Designing a minibinder against a Mycobacterium avium AMP-binding enzyme

How can a helical protein grip a surface where acidic side chains, which are costly to strip of water, lie among small nonpolar residues? That is the problem posed by this site, mostly loops, on an AMP-binding enzyme from Mycobacterium avium. The structures and binding effects described here are all computed, not measured in a laboratory.

Target sequence, possibly one domain of the enzyme: YKRQGLEFVGRVDEQVKVRGYRIELGEVRAALLGVEGVEQAVVLAREDGVGERRLVGYVTGAADPVEIRARLGQRLPSFMVPSAVVVLDVLPLTVGGKVDVGALPAPVLGGCLLYTSD

Starting binder, 92 residues: SEEEEIERAQRELLEKIPEKFKRLVGVFNRKLLRMFREGEVSARDALIALELYREAANGGDIKEIMRRARKELSPELARVLISHLRVIAKRQ

The binder meets the target with helices 2 and 5. Each mutant is made from, and compared with, the parent sequence, meaning the best design so far. Replacements are always in the binder, and target residues are identified as such.

1. Problem: Lys90, in helix 5, rests against target Glu36. What happens to binding if we change Lys90 to His? Solution: Predicted binding increases, and this mutant becomes the parent sequence. His90 keeps the Glu36 contact and hydrogen-bonds to target Arg71. The gain may come from removing a positive charge near that arginine, since histidine is usually neutral.

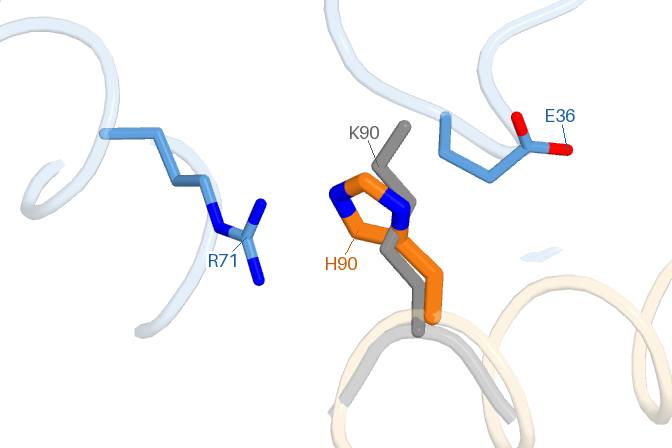
Lys90 to His, with the old side chain in gray, the new one in orange, and target Glu36 and Arg71 in blue. Each close-up shows one of several predicted models, with close polar atoms joined by dashes; only those that persist from model to model count as bonds in the text.

2. Problem: Arg86, in helix 5, only grazes target Glu36. Does changing Arg86 to Met undermine the parent's fit? Solution: Yes, the prediction is far worse, with no reliable binding arrangement. So light a contact does not explain so large a loss.

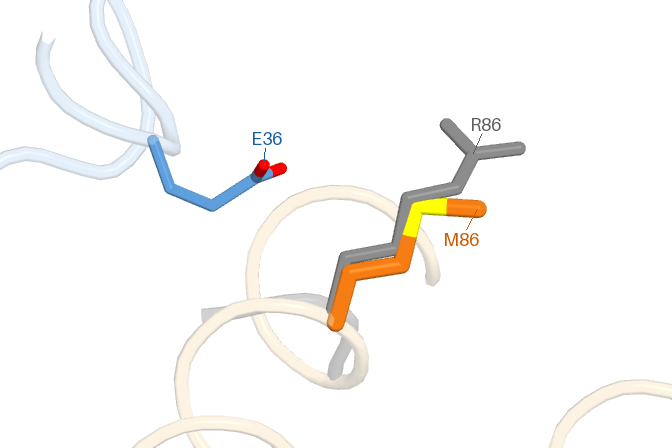
Arg86 to Met, overlaid on the parent's pose, with target Glu36.

3. Problem: In helix 2, Val27 touches target Val87, and Arg34 forms a salt bridge with target Asp89. The binder's own Val87, in helix 5, touches target Glu36 and Ala62. Should we expect improvement from Val27 to Ile, Arg34 to Gln and Val87 to Ala together? Solution: No, expect a steep decline. The binder cannot be placed with confidence. Lost charge pairing or altered packing could be responsible.

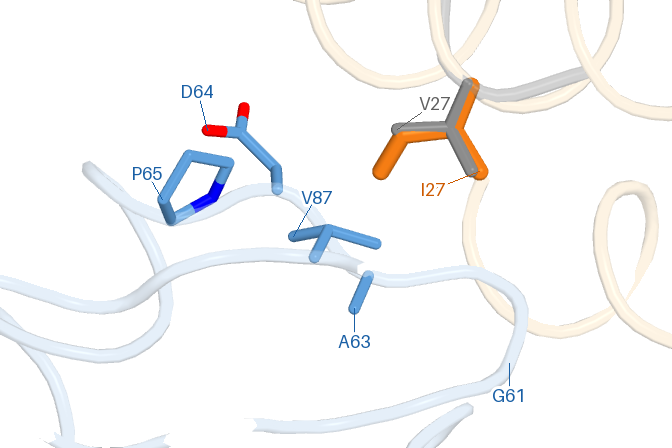
Val27 to Ile, overlaid on the parent's pose, with target Ala63, Asp64 and Val87.

4. Problem: Ser83, in helix 5, brushes target Glu39 and Ala62. Would changing Ser83 to Thr help or hurt? Solution: Neither, really, in the prediction, so the parent stays. Thr83 settles against target Gly37 and Ala62, but one extra methyl group apparently adds little.

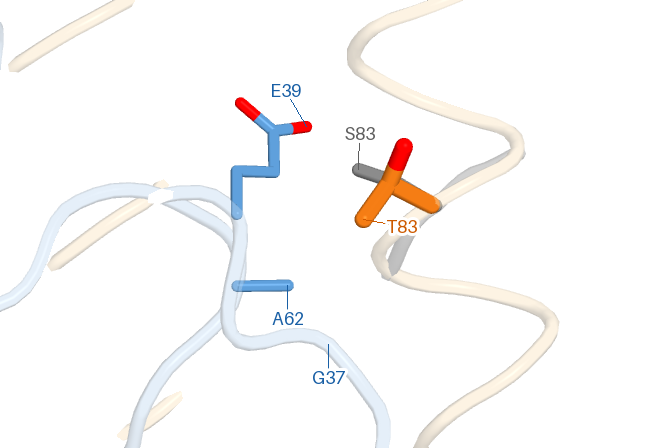
Ser83 to Thr, with target Gly37, Glu39 and Ala62.

5. Problem: Arg30 in helix 2 and Ile65 in helix 4 make no lasting target contact, while Ser83 just reaches target Glu39 and Ala62. What happens with Arg30 to Lys, Ile65 to Leu and Ser83 to Arg? Solution: Predicted binding increases, and all three replacements enter the parent sequence. Lys30 and Leu65 stay off the target, while Arg83 lies across target Gly37, Glu39, Gly61 and Ala62. A long, positive side chain plausibly suits this acidic patch, though the gain cannot be assigned to one replacement.

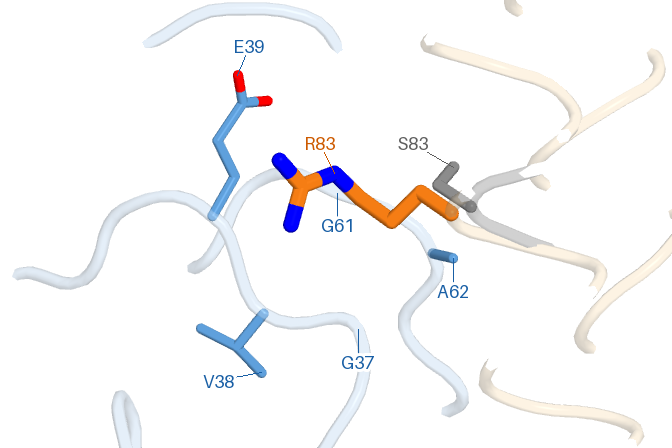
Ser83 to Arg, with target Gly37, Glu39, Gly61 and Ala62.

6. Problem: Lys31, in helix 2, pairs with target Asp89. Does changing Lys31 to Leu weaken the interface? Solution: Yes, predicted binding falls sharply. The binder adopts a different pose, with Leu31 against target Asp64. Leucine cannot form a salt bridge, which suggests that the lysine helps fix the binder's position.

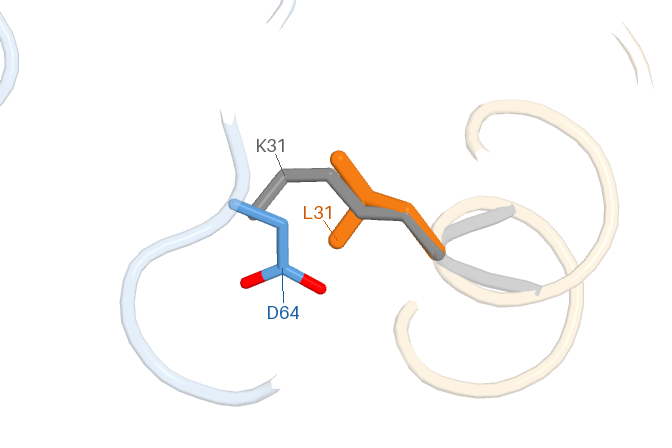
Lys31 to Leu, with the parent overlaid on the mutant's pose, and target Asp64.

7. Problem: Leu24, in helix 2, covers target Ala62 and Ala63. In helix 5, Arg79 and Arg91 form salt bridges with target Glu39 and Asp64, respectively. Should Leu24 to Tyr, Arg79 to Tyr and Arg91 to Trp improve the binder? Solution: No, expect a large decline, with no dependable pose. The mutant removes two charges and adds three bulky rings, and either change could disrupt the fit.

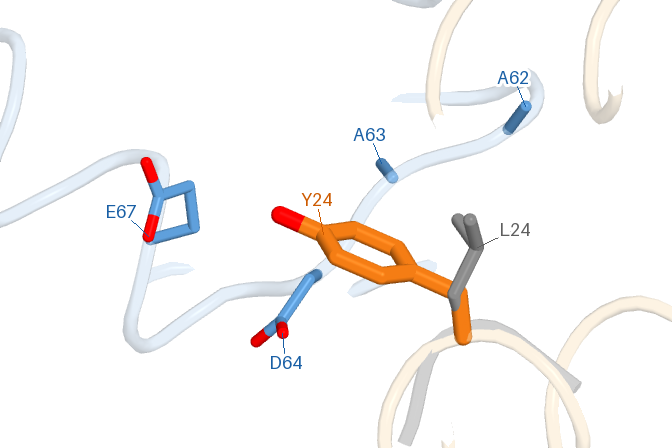
Leu24 to Tyr, overlaid on the parent's pose, with target Ala62, Ala63 and Asp64.

8. Problem: Arg91 pairs with target Asp64. Would changing Arg91 to Gln, on its own, help or hurt? Solution: It is predicted to hurt badly. Gln91 loses the salt bridge and only skims target Glu67 and Arg71. A shorter, neutral side chain seems unable to stand in for arginine here.

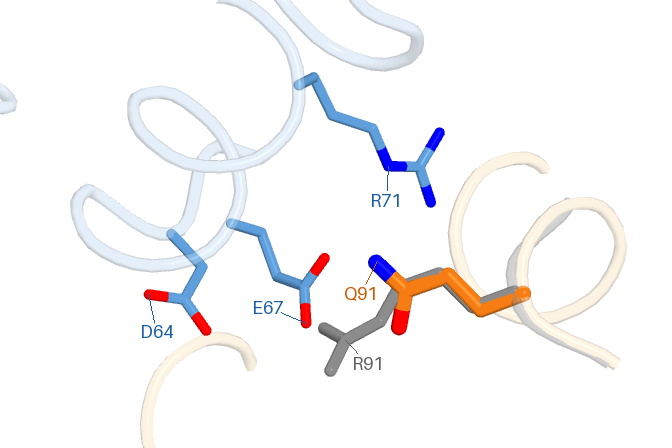
Arg91 to Gln, with target Asp64, Glu67 and Arg71.

9. Problem: Arg83 spans target Gly37, Glu39, Gly61 and Ala62. What happens if we change Arg83 to Met? Solution: Predicted binding drops steeply, and no trustworthy pose emerges. A long nonpolar chain may suit the neighborhood of Glu39 poorly. Losing the charge is probably not the whole story, since serine and threonine allow a pose in an earlier parent.

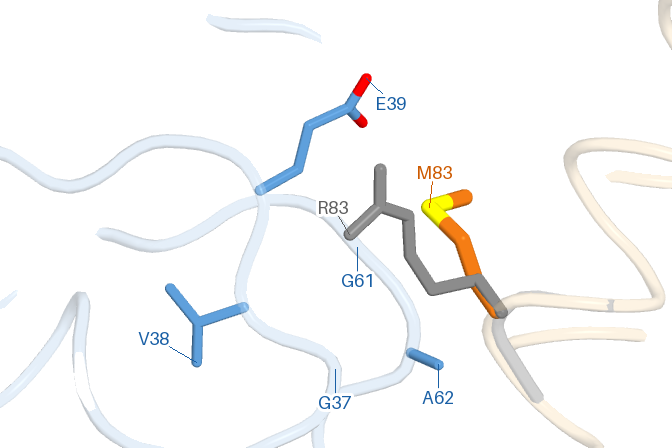
Arg83 to Met, overlaid on the parent's pose, with target Gly37, Glu39, Gly61 and Ala62.

10. Problem: Arg34 lies against target Asp89 and pairs with its charge. Does changing Arg34 to Glu undermine the interaction? Solution: Yes, severely, according to the model. Glu34 puts a negative charge close to Asp89, probably turning attraction into repulsion.

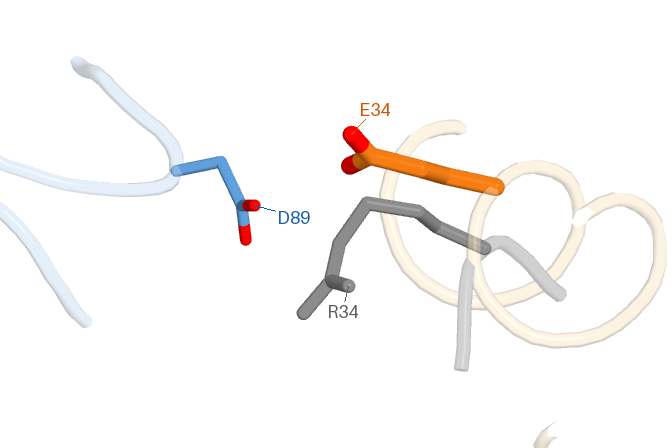
Arg34 to Glu, with target Asp89.

11. Problem: Consider the same salt bridge between Arg34 and target Asp89. Should we expect improvement from Arg34 to Tyr? Solution: No, expect a major decline. The model finds no convincing placement. Tyrosine brings no negative charge, so avoiding repulsion appears insufficient, and the position likely needs a positive one.

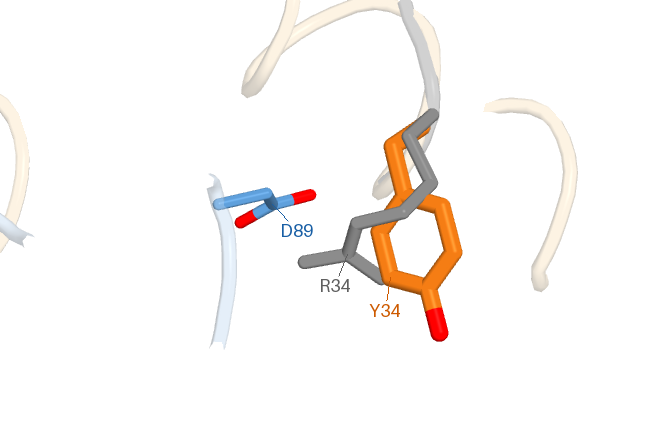
Arg34 to Tyr, overlaid on the parent's pose, with target Asp89.

12. Problem: Arg23, in helix 2, touches target Asp64 and Val66 and forms a salt bridge with the aspartate. Leu33 in helix 2 and Lys63 in helix 4 have no stable target contact. Would Arg23 to Tyr, Leu33 to Ala and Lys63 to Glu help or hurt? Solution: Neither, as predicted binding is about the same, and the parent is retained. Tyr23 rests on target Asp64 and Pro65, while the other two remain off the target. Ring packing may offset the lost salt bridge, although the accompanying replacements could contribute.

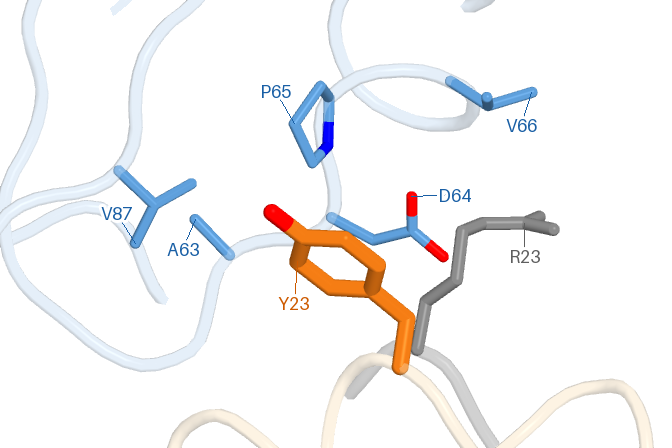
Arg23 to Tyr, with target Asp64, Pro65 and Val66.

13. Problem: His90 touches target Glu36 and hydrogen-bonds to target Arg71. What happens if we change His90 to Ile? Solution: Predicted binding stays put, and histidine is kept. Ile90 touches Glu36 without the hydrogen bond, so that bond looks dispensable. Being uncharged may matter more here.

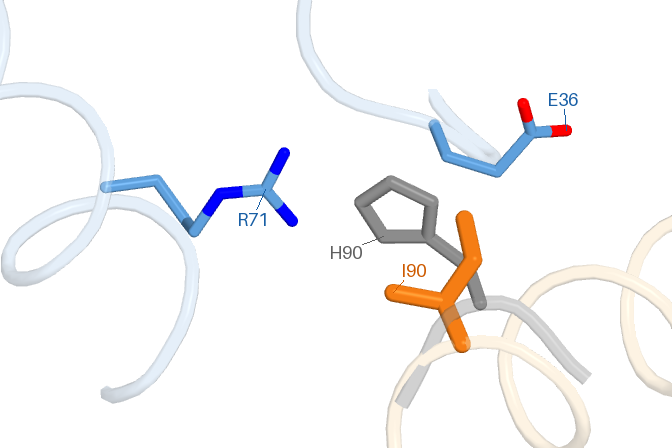
His90 to Ile, with target Glu36 and Arg71.

14. Problem: Arg91 supplies a positive partner for target Asp64. Does changing Arg91 to Glu undermine the parent's hold? Solution: Yes, the prediction is much poorer and gives no credible pose. Glutamate cannot make the salt bridge and would presumably be repelled by Asp64.

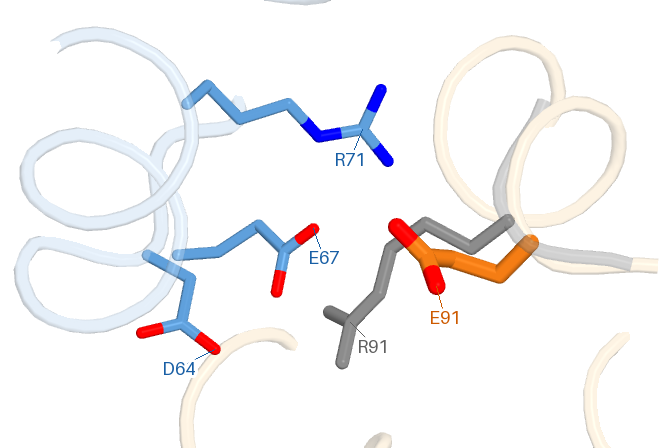
Arg91 to Glu, overlaid on the parent's pose, with target Asp64, Glu67 and Arg71.

15. Problem: Arg23 contacts target Asp64 and Val66, Leu24 covers target Ala62 and Ala63, and Arg79 pairs with target Glu39. Should Arg23 to Phe, Leu24 to Phe and Arg79 to Asn improve the binder? Solution: No, expect a decline. Phe23 lies on target Ala63, Asp64 and Pro65, and Phe24 on target Ala62, Ala63 and Asp64. Asn79 loses steady contact, and even the unchanged Arg91 gives up its bridge to Asp64. The added packing apparently fails to repay the lost charge pairs.

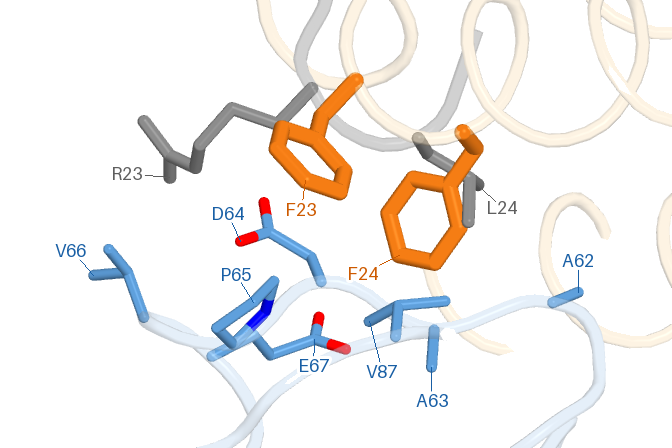
Arg23 to Phe and Leu24 to Phe, with target Ala62, Ala63, Asp64 and Pro65.

16. Problem: Glu19, in helix 2, has no persistent target contact. Arg83 spans target Gly37, Glu39, Gly61 and Ala62, and His90 meets target Glu36 and Arg71. Would Glu19 to Ala, Arg83 to Ile and His90 to Lys help or hurt? Solution: They are predicted to hurt. Ala19 stays off the target, Ile83 no longer reaches Gly61, and Lys90 touches only Glu36. A nonpolar residue at 83 and the restored charge at 90 are both plausible causes.

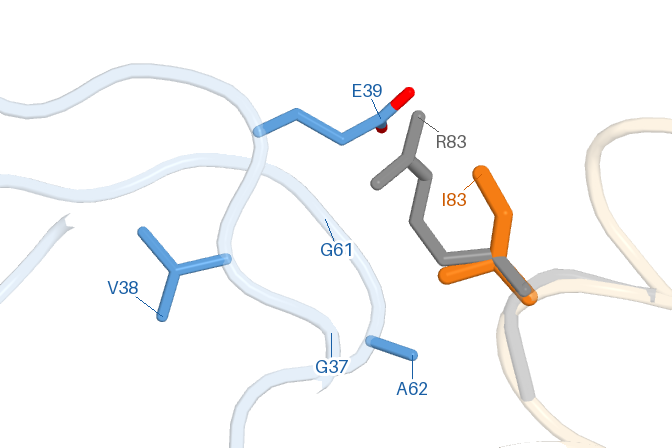
Arg83 to Ile, with target Gly37, Glu39, Gly61 and Ala62.

17. Problem: Arg23 touches target Val66 and pairs with target Asp64. What happens if we change Arg23 to Lys? Solution: Predicted binding decreases greatly. Lys23 touches both residues but makes no salt bridge. That loss alone is an incomplete explanation, because the Tyr23 mutant also lacks the bridge. Perhaps arginine and tyrosine offer a flat, hydrogen-bonding group that lysine cannot mimic.

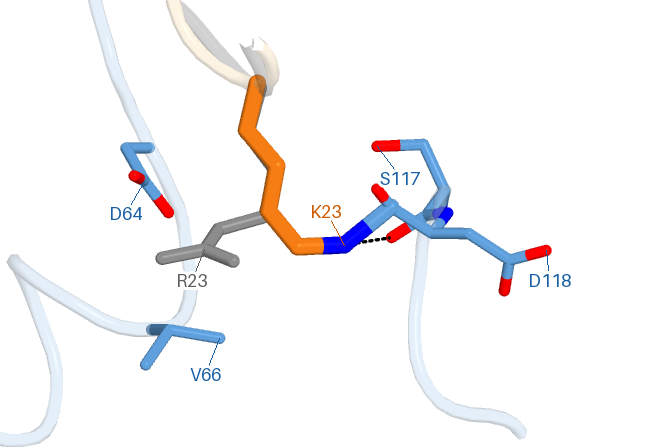
Arg23 to Lys, with target Asp64 and Val66.

18. Problem: His90 sits against target Glu36 and hydrogen-bonds to target Arg71. Does changing His90 to Tyr undermine the fit? Solution: No, it keeps pace in the prediction, and the parent stands. Tyr90 contacts both residues and preserves the hydrogen bond. This position seems to accept uncharged side chains of quite different shapes.

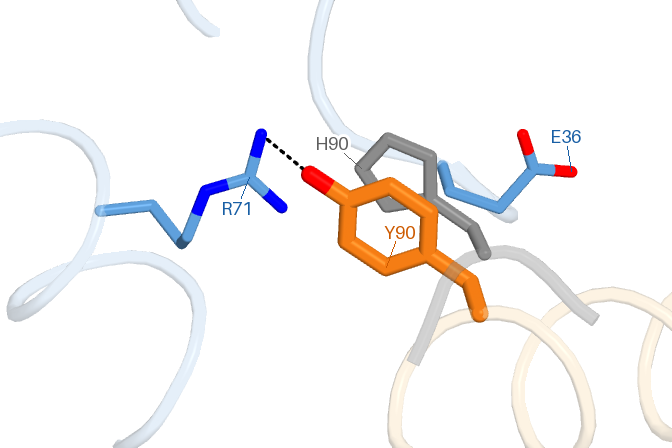
His90 to Tyr, with target Glu36 and Arg71.

19. Problem: Val27 touches target Val87, Arg79 pairs with target Glu39, and Arg91 pairs with target Asp64. Should we expect improvement from Val27 to Ile, Arg79 to Lys and Arg91 to Met? Solution: No, expect a large decline. The pose shifts. Ile27 still meets target Val87, but Lys79 has no steady contact and Met91 rests on target Glu67. Losing both salt bridges is the likely cause, though the replacements are not tested separately.

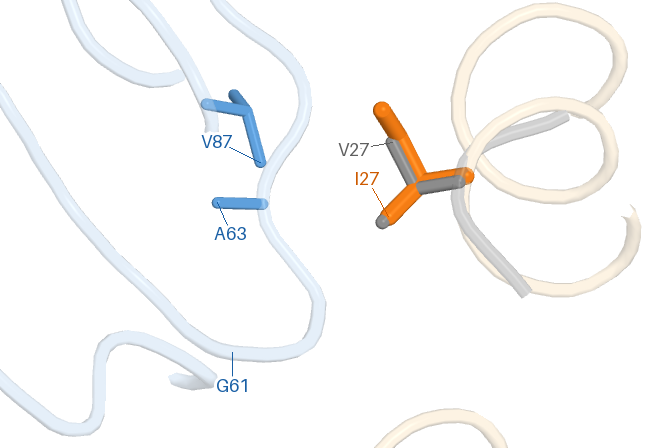
Val27 to Ile, with target Gly61, Ala63 and Val87.

The best design overall is mutant 5, which carries Arg30 to Lys, Ile65 to Leu, Ser83 to Arg and Lys90 to His. It is predicted to bind better than the starting design, and its interface is modelled with confidence.

Final sequence: SEEEEIERAQRELLEKIPEKFKRLVGVFNKKLLRMFREGEVSARDALIALELYREAANGGDIKELMRRARKELSPELARVLIRHLRVIAHRQ

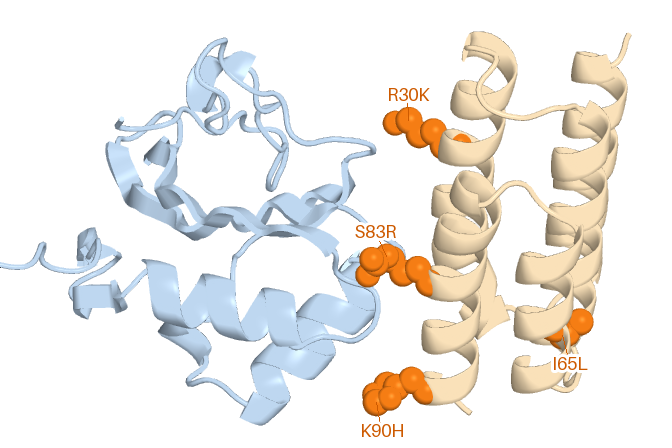
The final complex, with the target in pale blue, the binder in pale orange and the side chains that differ from the start as orange spheres.

What does this target want? The predictions favor positive side chains facing its acidic residues: Lys31 and Arg34 at target Asp89, and Arg91 and Arg23 at target Asp64. Position 23 may also accept tyrosine, but lysine fares poorly. Arginine is the best-supported choice at 83, over the target's Gly37, Glu39, Gly61 and Ala62, and Arg86 is worth keeping despite its slight contact. Position 90 favors an uncharged residue such as histidine, isoleucine or tyrosine.

Arg79 pairs with target Glu39, while binder Leu24, Val27, His84 and Val87 supply packing. None is replaced alone, so their individual preferences remain uncertain. The predictions argue against acidic residues at 34 or 91, methionine at 83 or 86, and neutral replacements for the charges at 31, 34 and 91.